User: Which surface of the target does this binder cover? The target is an HP0268 domain-containing protein from Helicobacter, possibly just one domain of it, and the binder is a nanobody.

Target: MELKIARADLHTKKKNEAKISLDEIKTRVQEHNEHAFYLDGTNTHKDMQKAKASLEKSGLRVQLNEVRYGLDDNTYIYELYVV

Starting binder: QVQLQESGGGLVMTGGSLRLSCAVSGRTSRLRSMAWFRQAPGKEREFVSGMFWHSPFTYSADSVKDRFTISRDKTKNTVYLQMNSLKPEDTAVYYCAALRPGESNDPHLASFFDYWGQGTQVTVSS

The predicted pose of the binder on its target:
Amino acid sequence: MELKIARADLHTKKKNEAKISLDEIKTRVQEHNEHAFYLDGTNTHKDMQKAKASLEKSGLRVQLNEVRYGLDDNTYIYELYVV
Amino acid sequence: QVQLQESGGGLVMTGGSLRLSCAVSGRTSRLRSMAWFRQAPGKEREFVSGMFWHSPFTYSADSVKDRFTISRDKTKNTVYLQMNSLKPEDTAVYYCAALRPGESNDPHLASFFDYWGQGTQVTVSS
């Protein structure tokens, strides 16, 4: 499963749409001591819940947050926070 | 714990520039968001610009997004606010703030920030 990484400039949608796999997330947690990942709001809620469940099956403790950085309905990103 | 110290404020003419610094010390590996807020006399604290500690994603209030840029120097644990084309209405005390892990995360709302600096005064004269 690959997830879209959060981007600051949404009107440049054609440029490299950066993605991250769950295996890369696991590697960054285990080998690089990373614990916070920010995924684009265009990832579906269903996919984000599946990602959380998959990471938890691998032994990680994960919080999934919808992070609202503005007032409009589409001004949010997802945070996967590994405890 | 995390400690924050702002610097770089001062008096500047309309149209001028300032760069604010926020020195971050303590346990920074668990930080989520960093943001600048400001408070003018008699007004509520308002959001200016923010970033996530572990991501290049930044976000700013509409009133400043063309003029202010938040950035960070990972080697110095310092967050910056570059303020260009300053106007008298930008006159305020500027605070840096840090958001720690929690279940709710609205990083443009001051009530979600746990750590605050002492503030630095920016005065923009006509």
């Amino acid at each position: 499963m690959e997830l879209k990484i959060a981007r600051a400039d949404l009107h440049t949608k054609k440029k490299n749409e950066a993605k991250i796999s769950l295996d890369e997330i696991k590697t960054r947690v285990q080998e690089h001591n990373e614990h916070a990942f920010y995924l684009d709001g265009t990832n579906t809620h269903k996919d984000m819940q599946k990602a959380k469940a998959s990471l938890e099956k691998s032994g990680l403790r994960v919080q999934l947050n919808e992070v609202r950085y503005g007032l409009d309905d589409n001004t949010y990103i997802y945070e996967l926070y590994v405890v | 714990q995390v400690q924050l110290q702002e610097s770089g404020g001062g008096l500047v003419m309309t149209g001028g520039s300032l760069r604010l610094s926020c020195a971050v010390s303590g346990r920074t590996s668990r930080l989520r968001s960093m943001a600048w807020f400001r408070q003018a006399p008699g007004k509520e604290r308002e959001f200016v610009s923010g970033m996530f500690w572990h991501s290049p994603f930044t976000y700013s209030a509409d009133s400043v997004k063309d003029r202010f840029t938040i950035s960070r120097d990972k080697t110095k644990n310092t967050v910056y606010l570059q303020m260009n084309s300053l106007k008298p209405e930008d006159t305020a005390v500027y605070y840096c703030a840090a958001l720690r892990p929690g279940e709710s995360n609205d990083p443009h709302l001051a009530s979600f920030f746990d750590y605050w600096g002492q503030g630095t005064q920016v005065t923009v004269s006509s």

Advisor: It covers a patch of strands and adjoining loops that mixes aromatic, aliphatic and charged side chains. All structures and changes in binding described here are computed, not measured. Residues are numbered sequentially along each chain, not by an antibody scheme.

User: Each binder mutation goes into the working design, the best so far. Is the F57Y variant worth pursuing for binding?

Advisor: No, it is predicted to bind far worse. In CDR2, F57 nestles among the target's A6, R7, A8, Y69 and I77. With tyrosine there is no reliable placement of the binder, so this niche may not accommodate an added hydroxyl.

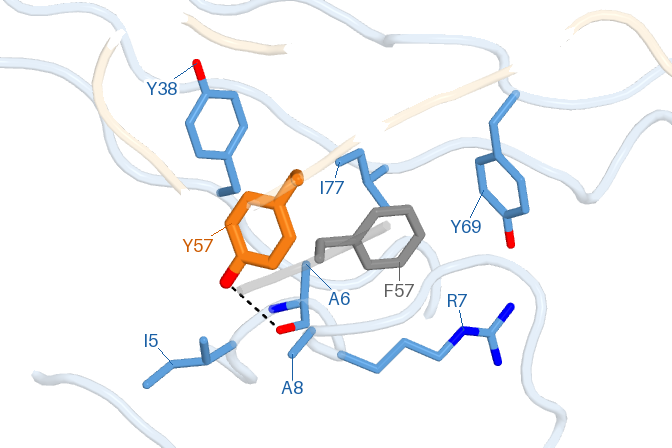
Close-up of F57Y, with the old side chain gray, the new one orange and target residues, including A6, Y69 and I77, blue. The close-ups each come from a single predicted structure, whose polar contacts are dashed; only those that persist from model to model count as bonds in the text.

User: Would H108V help or hurt the interaction?

Advisor: Hurt, and badly, by the prediction. H108 in CDR3 lies against the target's loop residues Y69 and G70. The valine variant has no dependable pose; perhaps its short side chain cannot cover that loop.

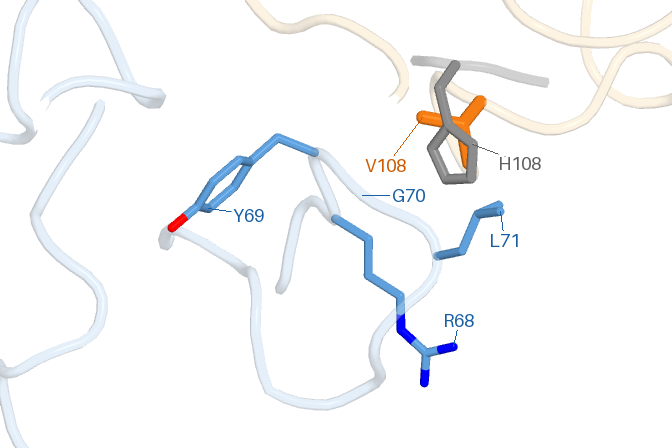
H108V beside target R68, Y69, G70 and L71.

User: Should F57W bind worse than the working design?

Advisor: Yes, far worse in the model, and the pose is uncertain. Both tryptophan and tyrosine are larger than phenylalanine and add a polar group, which suggests a snug, nonpolar niche between the target's A6 and I77.

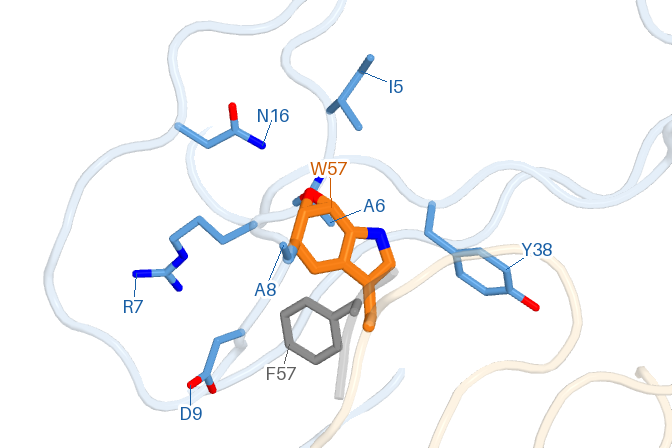
F57W near target A6, R7, A8 and Y38.

User: Is F52N worth pursuing?

Advisor: No, its predicted binding is much weaker. F52 in CDR2 covers the target's Y38, V67 and I77, a hydrophobic patch on the strands. Small, polar asparagine probably leaves that patch poorly covered, and no convincing complex emerges.

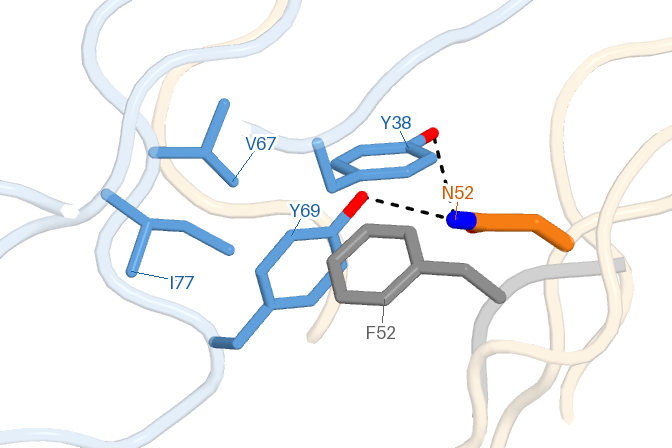
F52N with target Y38, V67, Y69 and I77.

User: Does R30I help or hurt?

Advisor: It is expected to hurt. R30 in CDR1 rests against the target's H35 and hydrogen-bonds to its Y81. Isoleucine only grazes Y81, and it has neither arginine's reach nor a side-chain hydrogen-bond donor.

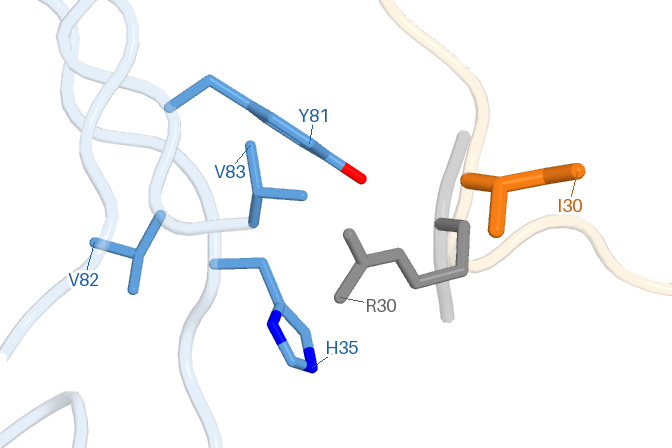
R30I near target H35 and Y81.

User: Should P101L bind worse than the working design?

Advisor: No, it is predicted to bind better. Proline at this CDR3 position touches only the target's Y81, whereas leucine also reaches A36 and E79. The binder's R32 gains contact with target V67 too. Leucine likely fills nonpolar space that proline leaves empty, and P101L joins the working design.

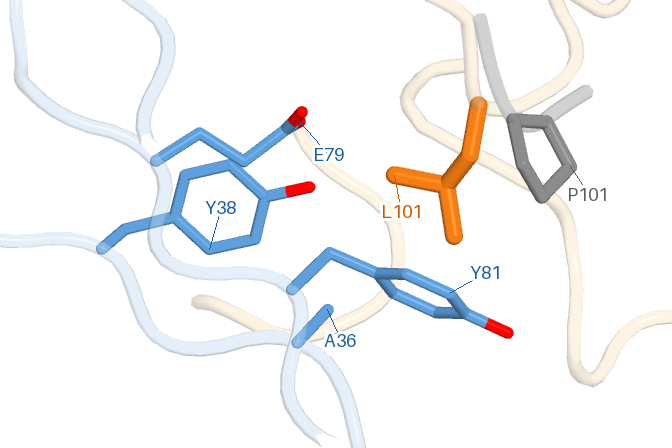
P101L with target A36, Y38, E79 and Y81.

User: Is P107L worth pursuing on that background?

Advisor: No, computed binding falls sharply. P107 in CDR3 sits against the target's V67, R68 and Y69. Leucine loses Y69, and the binder's H54 loses target A36, although the binder's L107 and N105 both gain backbone hydrogen bonds with R68. Proline's rigid ring may hold the loop in a shape that matters more than those bonds.

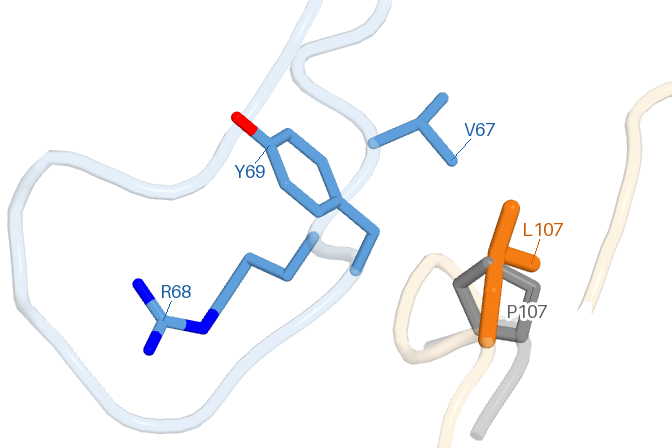
P107L against target V67, R68 and Y69.

User: Would G102D help or hurt?

Advisor: The model says hurt. The backbone of G102 in CDR3 hydrogen-bonds to the target's N65, while aspartate makes no lasting target contact. The binder's F57 gains contact with target A8, but that does not appear to compensate. Glycine may permit a backbone shape that aspartate disfavors.

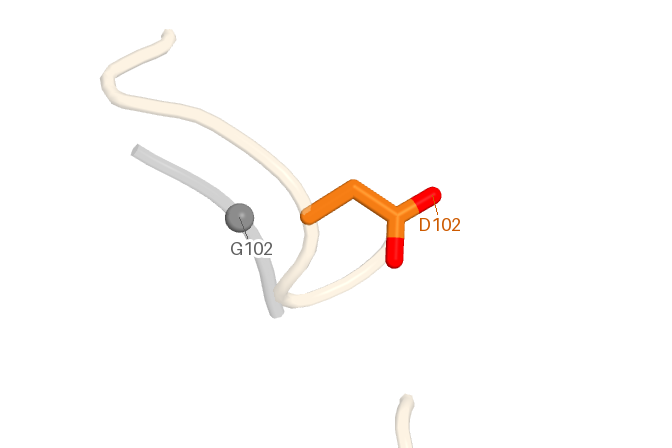
G102D, with no target residue close enough to draw.

User: Should L101T bind worse than the working design?

Advisor: Yes, the prediction is far worse. Leucine fits against the target's A36, E79 and Y81; threonine merely brushes Y38, E79 and Y81, and the binder's H54 loses A36 as well. Threonine is probably too short and polar for this space.

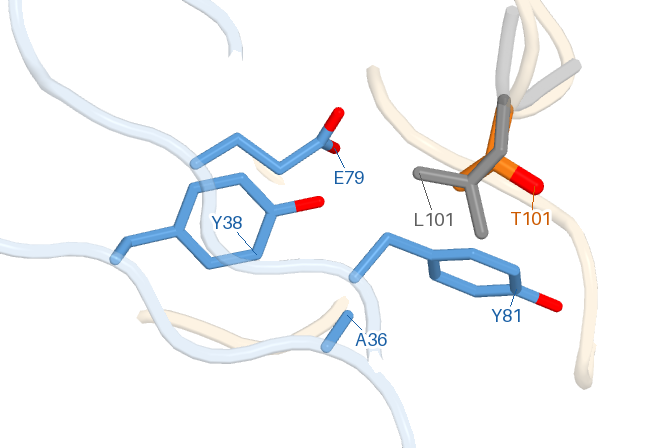
L101T with target A36, Y38, E79 and Y81.

User: Is M34V worth pursuing?

Advisor: Yes, it is predicted to bind better. Neither methionine nor valine at this CDR1 position keeps in touch with the target, so contacts do not explain the gain. An effect on how the binder supports its loops is possible. The working design now carries M34V/P101L.

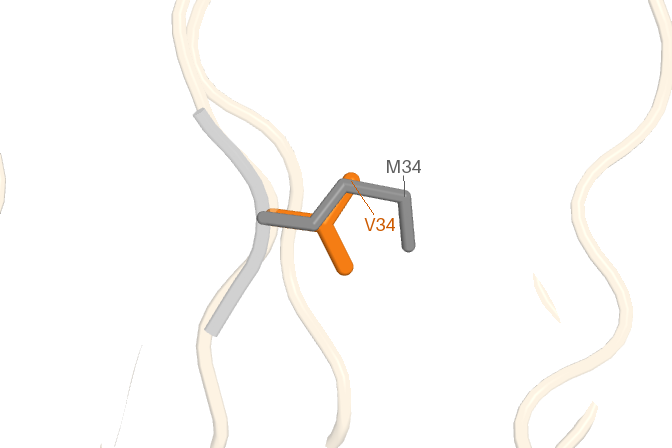
M34V, with no target residue near enough to show.

User: Does S55A help or hurt?

Advisor: It hurts modelled binding greatly. Alanine, like serine, meets the target's Y38 from CDR2. However, the binder's H54 loses target A36, and its F57 and P107 both lose target Y69, though L101 picks up target E79. The serine hydroxyl may help keep CDR2 in shape.

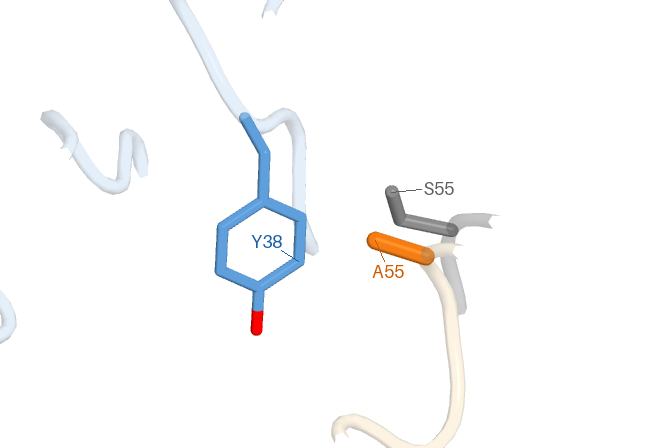
S55A beside target Y38.

User: Should H108I bind worse than the working design?

Advisor: No, predicted binding is about the same. Isoleucine gives up histidine's hydrogen bond to the backbone of target R68, but keeps Y69 and G70 and reaches L71. The binder's D106 also gains contact with R68. Extra packing may offset the lost bond in a way the shorter valine cannot, although valine was tried on the starting design. H108 stays.

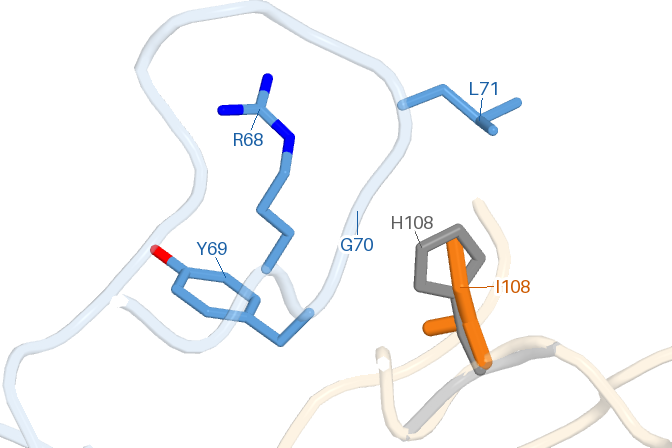
H108I beside target R68, Y69, G70 and L71.

User: Is H54L worth pursuing?

Advisor: No, it is expected to bind much worse. H54 in CDR2 leans on the target's A36. Leucine contacts target H35 instead, and the binder's R30 loses its own contact with H35. Branched leucine may fit poorly where a flat ring sits, displacing the arginine.

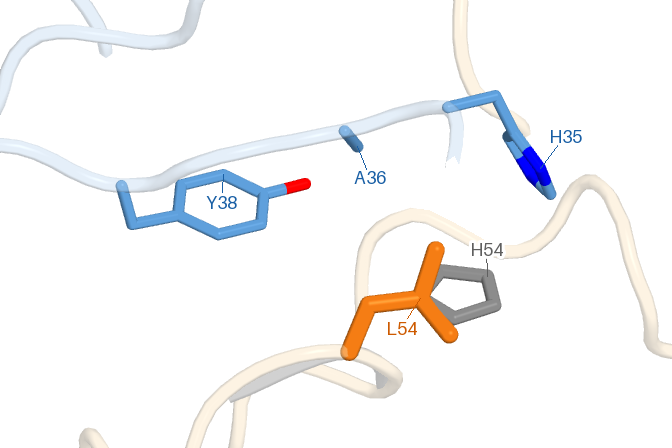
H54L with target H35, A36 and Y38.

User: Would S55D help or hurt?

Advisor: Hurt, by a large predicted margin. Aspartate still touches the target's Y38, but the binder's R30 loses target H35. Since alanine also fares badly, the position seems to need serine's small, uncharged hydroxyl, and touching Y38 is not enough.

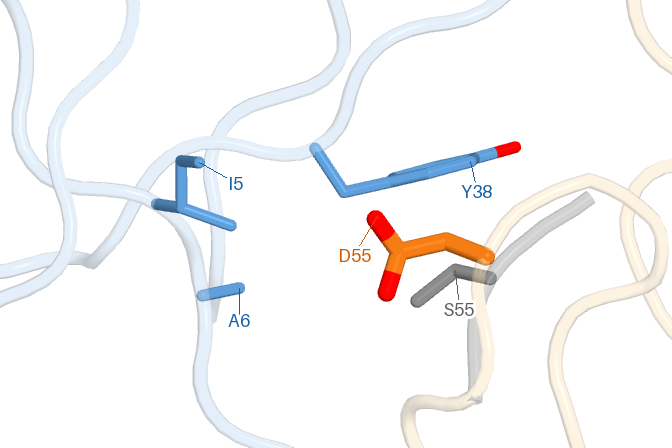
S55D near target I5, A6 and Y38.

User: Should S104Y bind worse than the working design?

Advisor: Yes, worse according to the model. S104 in CDR3 hydrogen-bonds to the target's N65, while tyrosine finds no stable partner on the target. Its hydroxyl probably sits too far from the backbone to make the same bond.

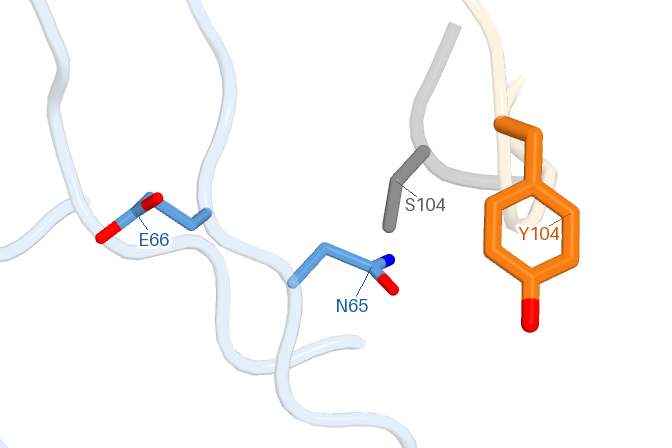
S104Y near target N65 and E66.

User: Is L101M worth pursuing?

Advisor: No, predicted binding is weaker. Methionine touches the target's A36 and Y81 just as leucine does in the working design, so the contacts leave the difference unexplained. Leucine's branched, less flexible side chain may simply fit better.

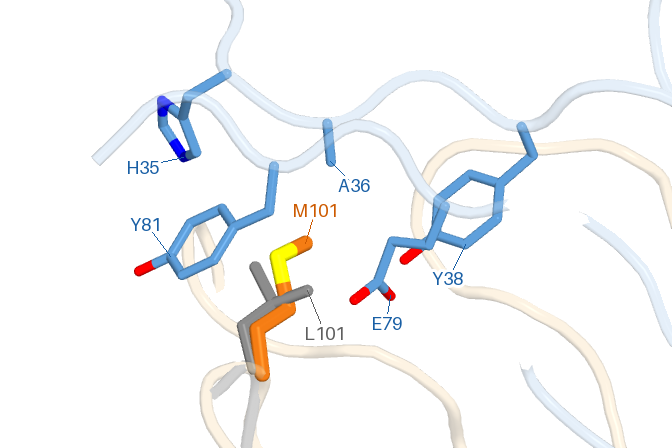
L101M with target H35, A36, Y38, E79 and Y81.

User: Which design comes out best, and what does this target want from a binder?

Advisor: The best is M34V/P101L, predicted to bind far better than the starting design, with a confidently modelled interface.

Final binder: QVQLQESGGGLVMTGGSLRLSCAVSGRTSRLRSVAWFRQAPGKEREFVSGMFWHSPFTYSADSVKDRFTISRDKTKNTVYLQMNSLKPEDTAVYYCAALRLGESNDPHLASFFDYWGQGTQVTVSS

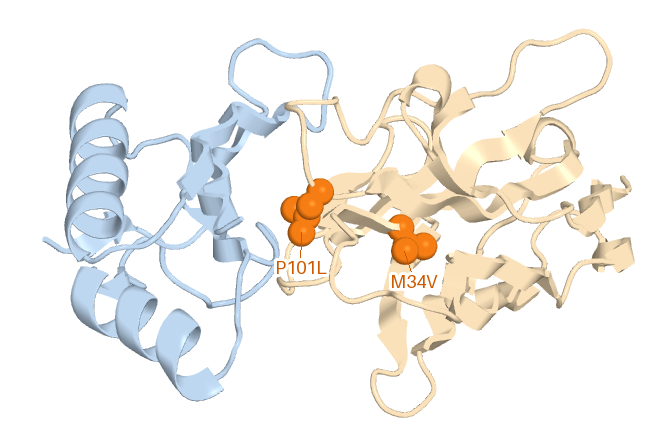
The whole final complex, with the target pale blue, the binder pale orange and the mutated side chains as orange spheres.

The predictions favor closely fitting hydrophobic side chains on the binder: F52 over the target's Y38, V67 and I77, F57 between its A6–A8 loop, Y69 and I77, and L101 against its A36 and Y81. They also favor P107 along target V67–Y69, H54 against target A36, S55 beside target Y38 and, away from the interface, valine at binder position 34. At binder position 108, histidine and isoleucine serve about equally against the target's Y69 and G70.

Among polar contacts, the predictions favor keeping the binder's R30 bonded to target Y81, and its G102 and S104 bonded to target N65. The binder's R32 forms a salt bridge with target E79 and its Y59 touches target Y69, but neither is tested by mutation.

They disfavor larger rings at binder position 57, a small polar residue at 52 or 101, valine at 108, and replacements that give up those hydrogen bonds to Y81 and N65. Added hydrophobic bulk is no general remedy either: leucine improves predicted binding at 101 but sharply weakens it at 54 and 107.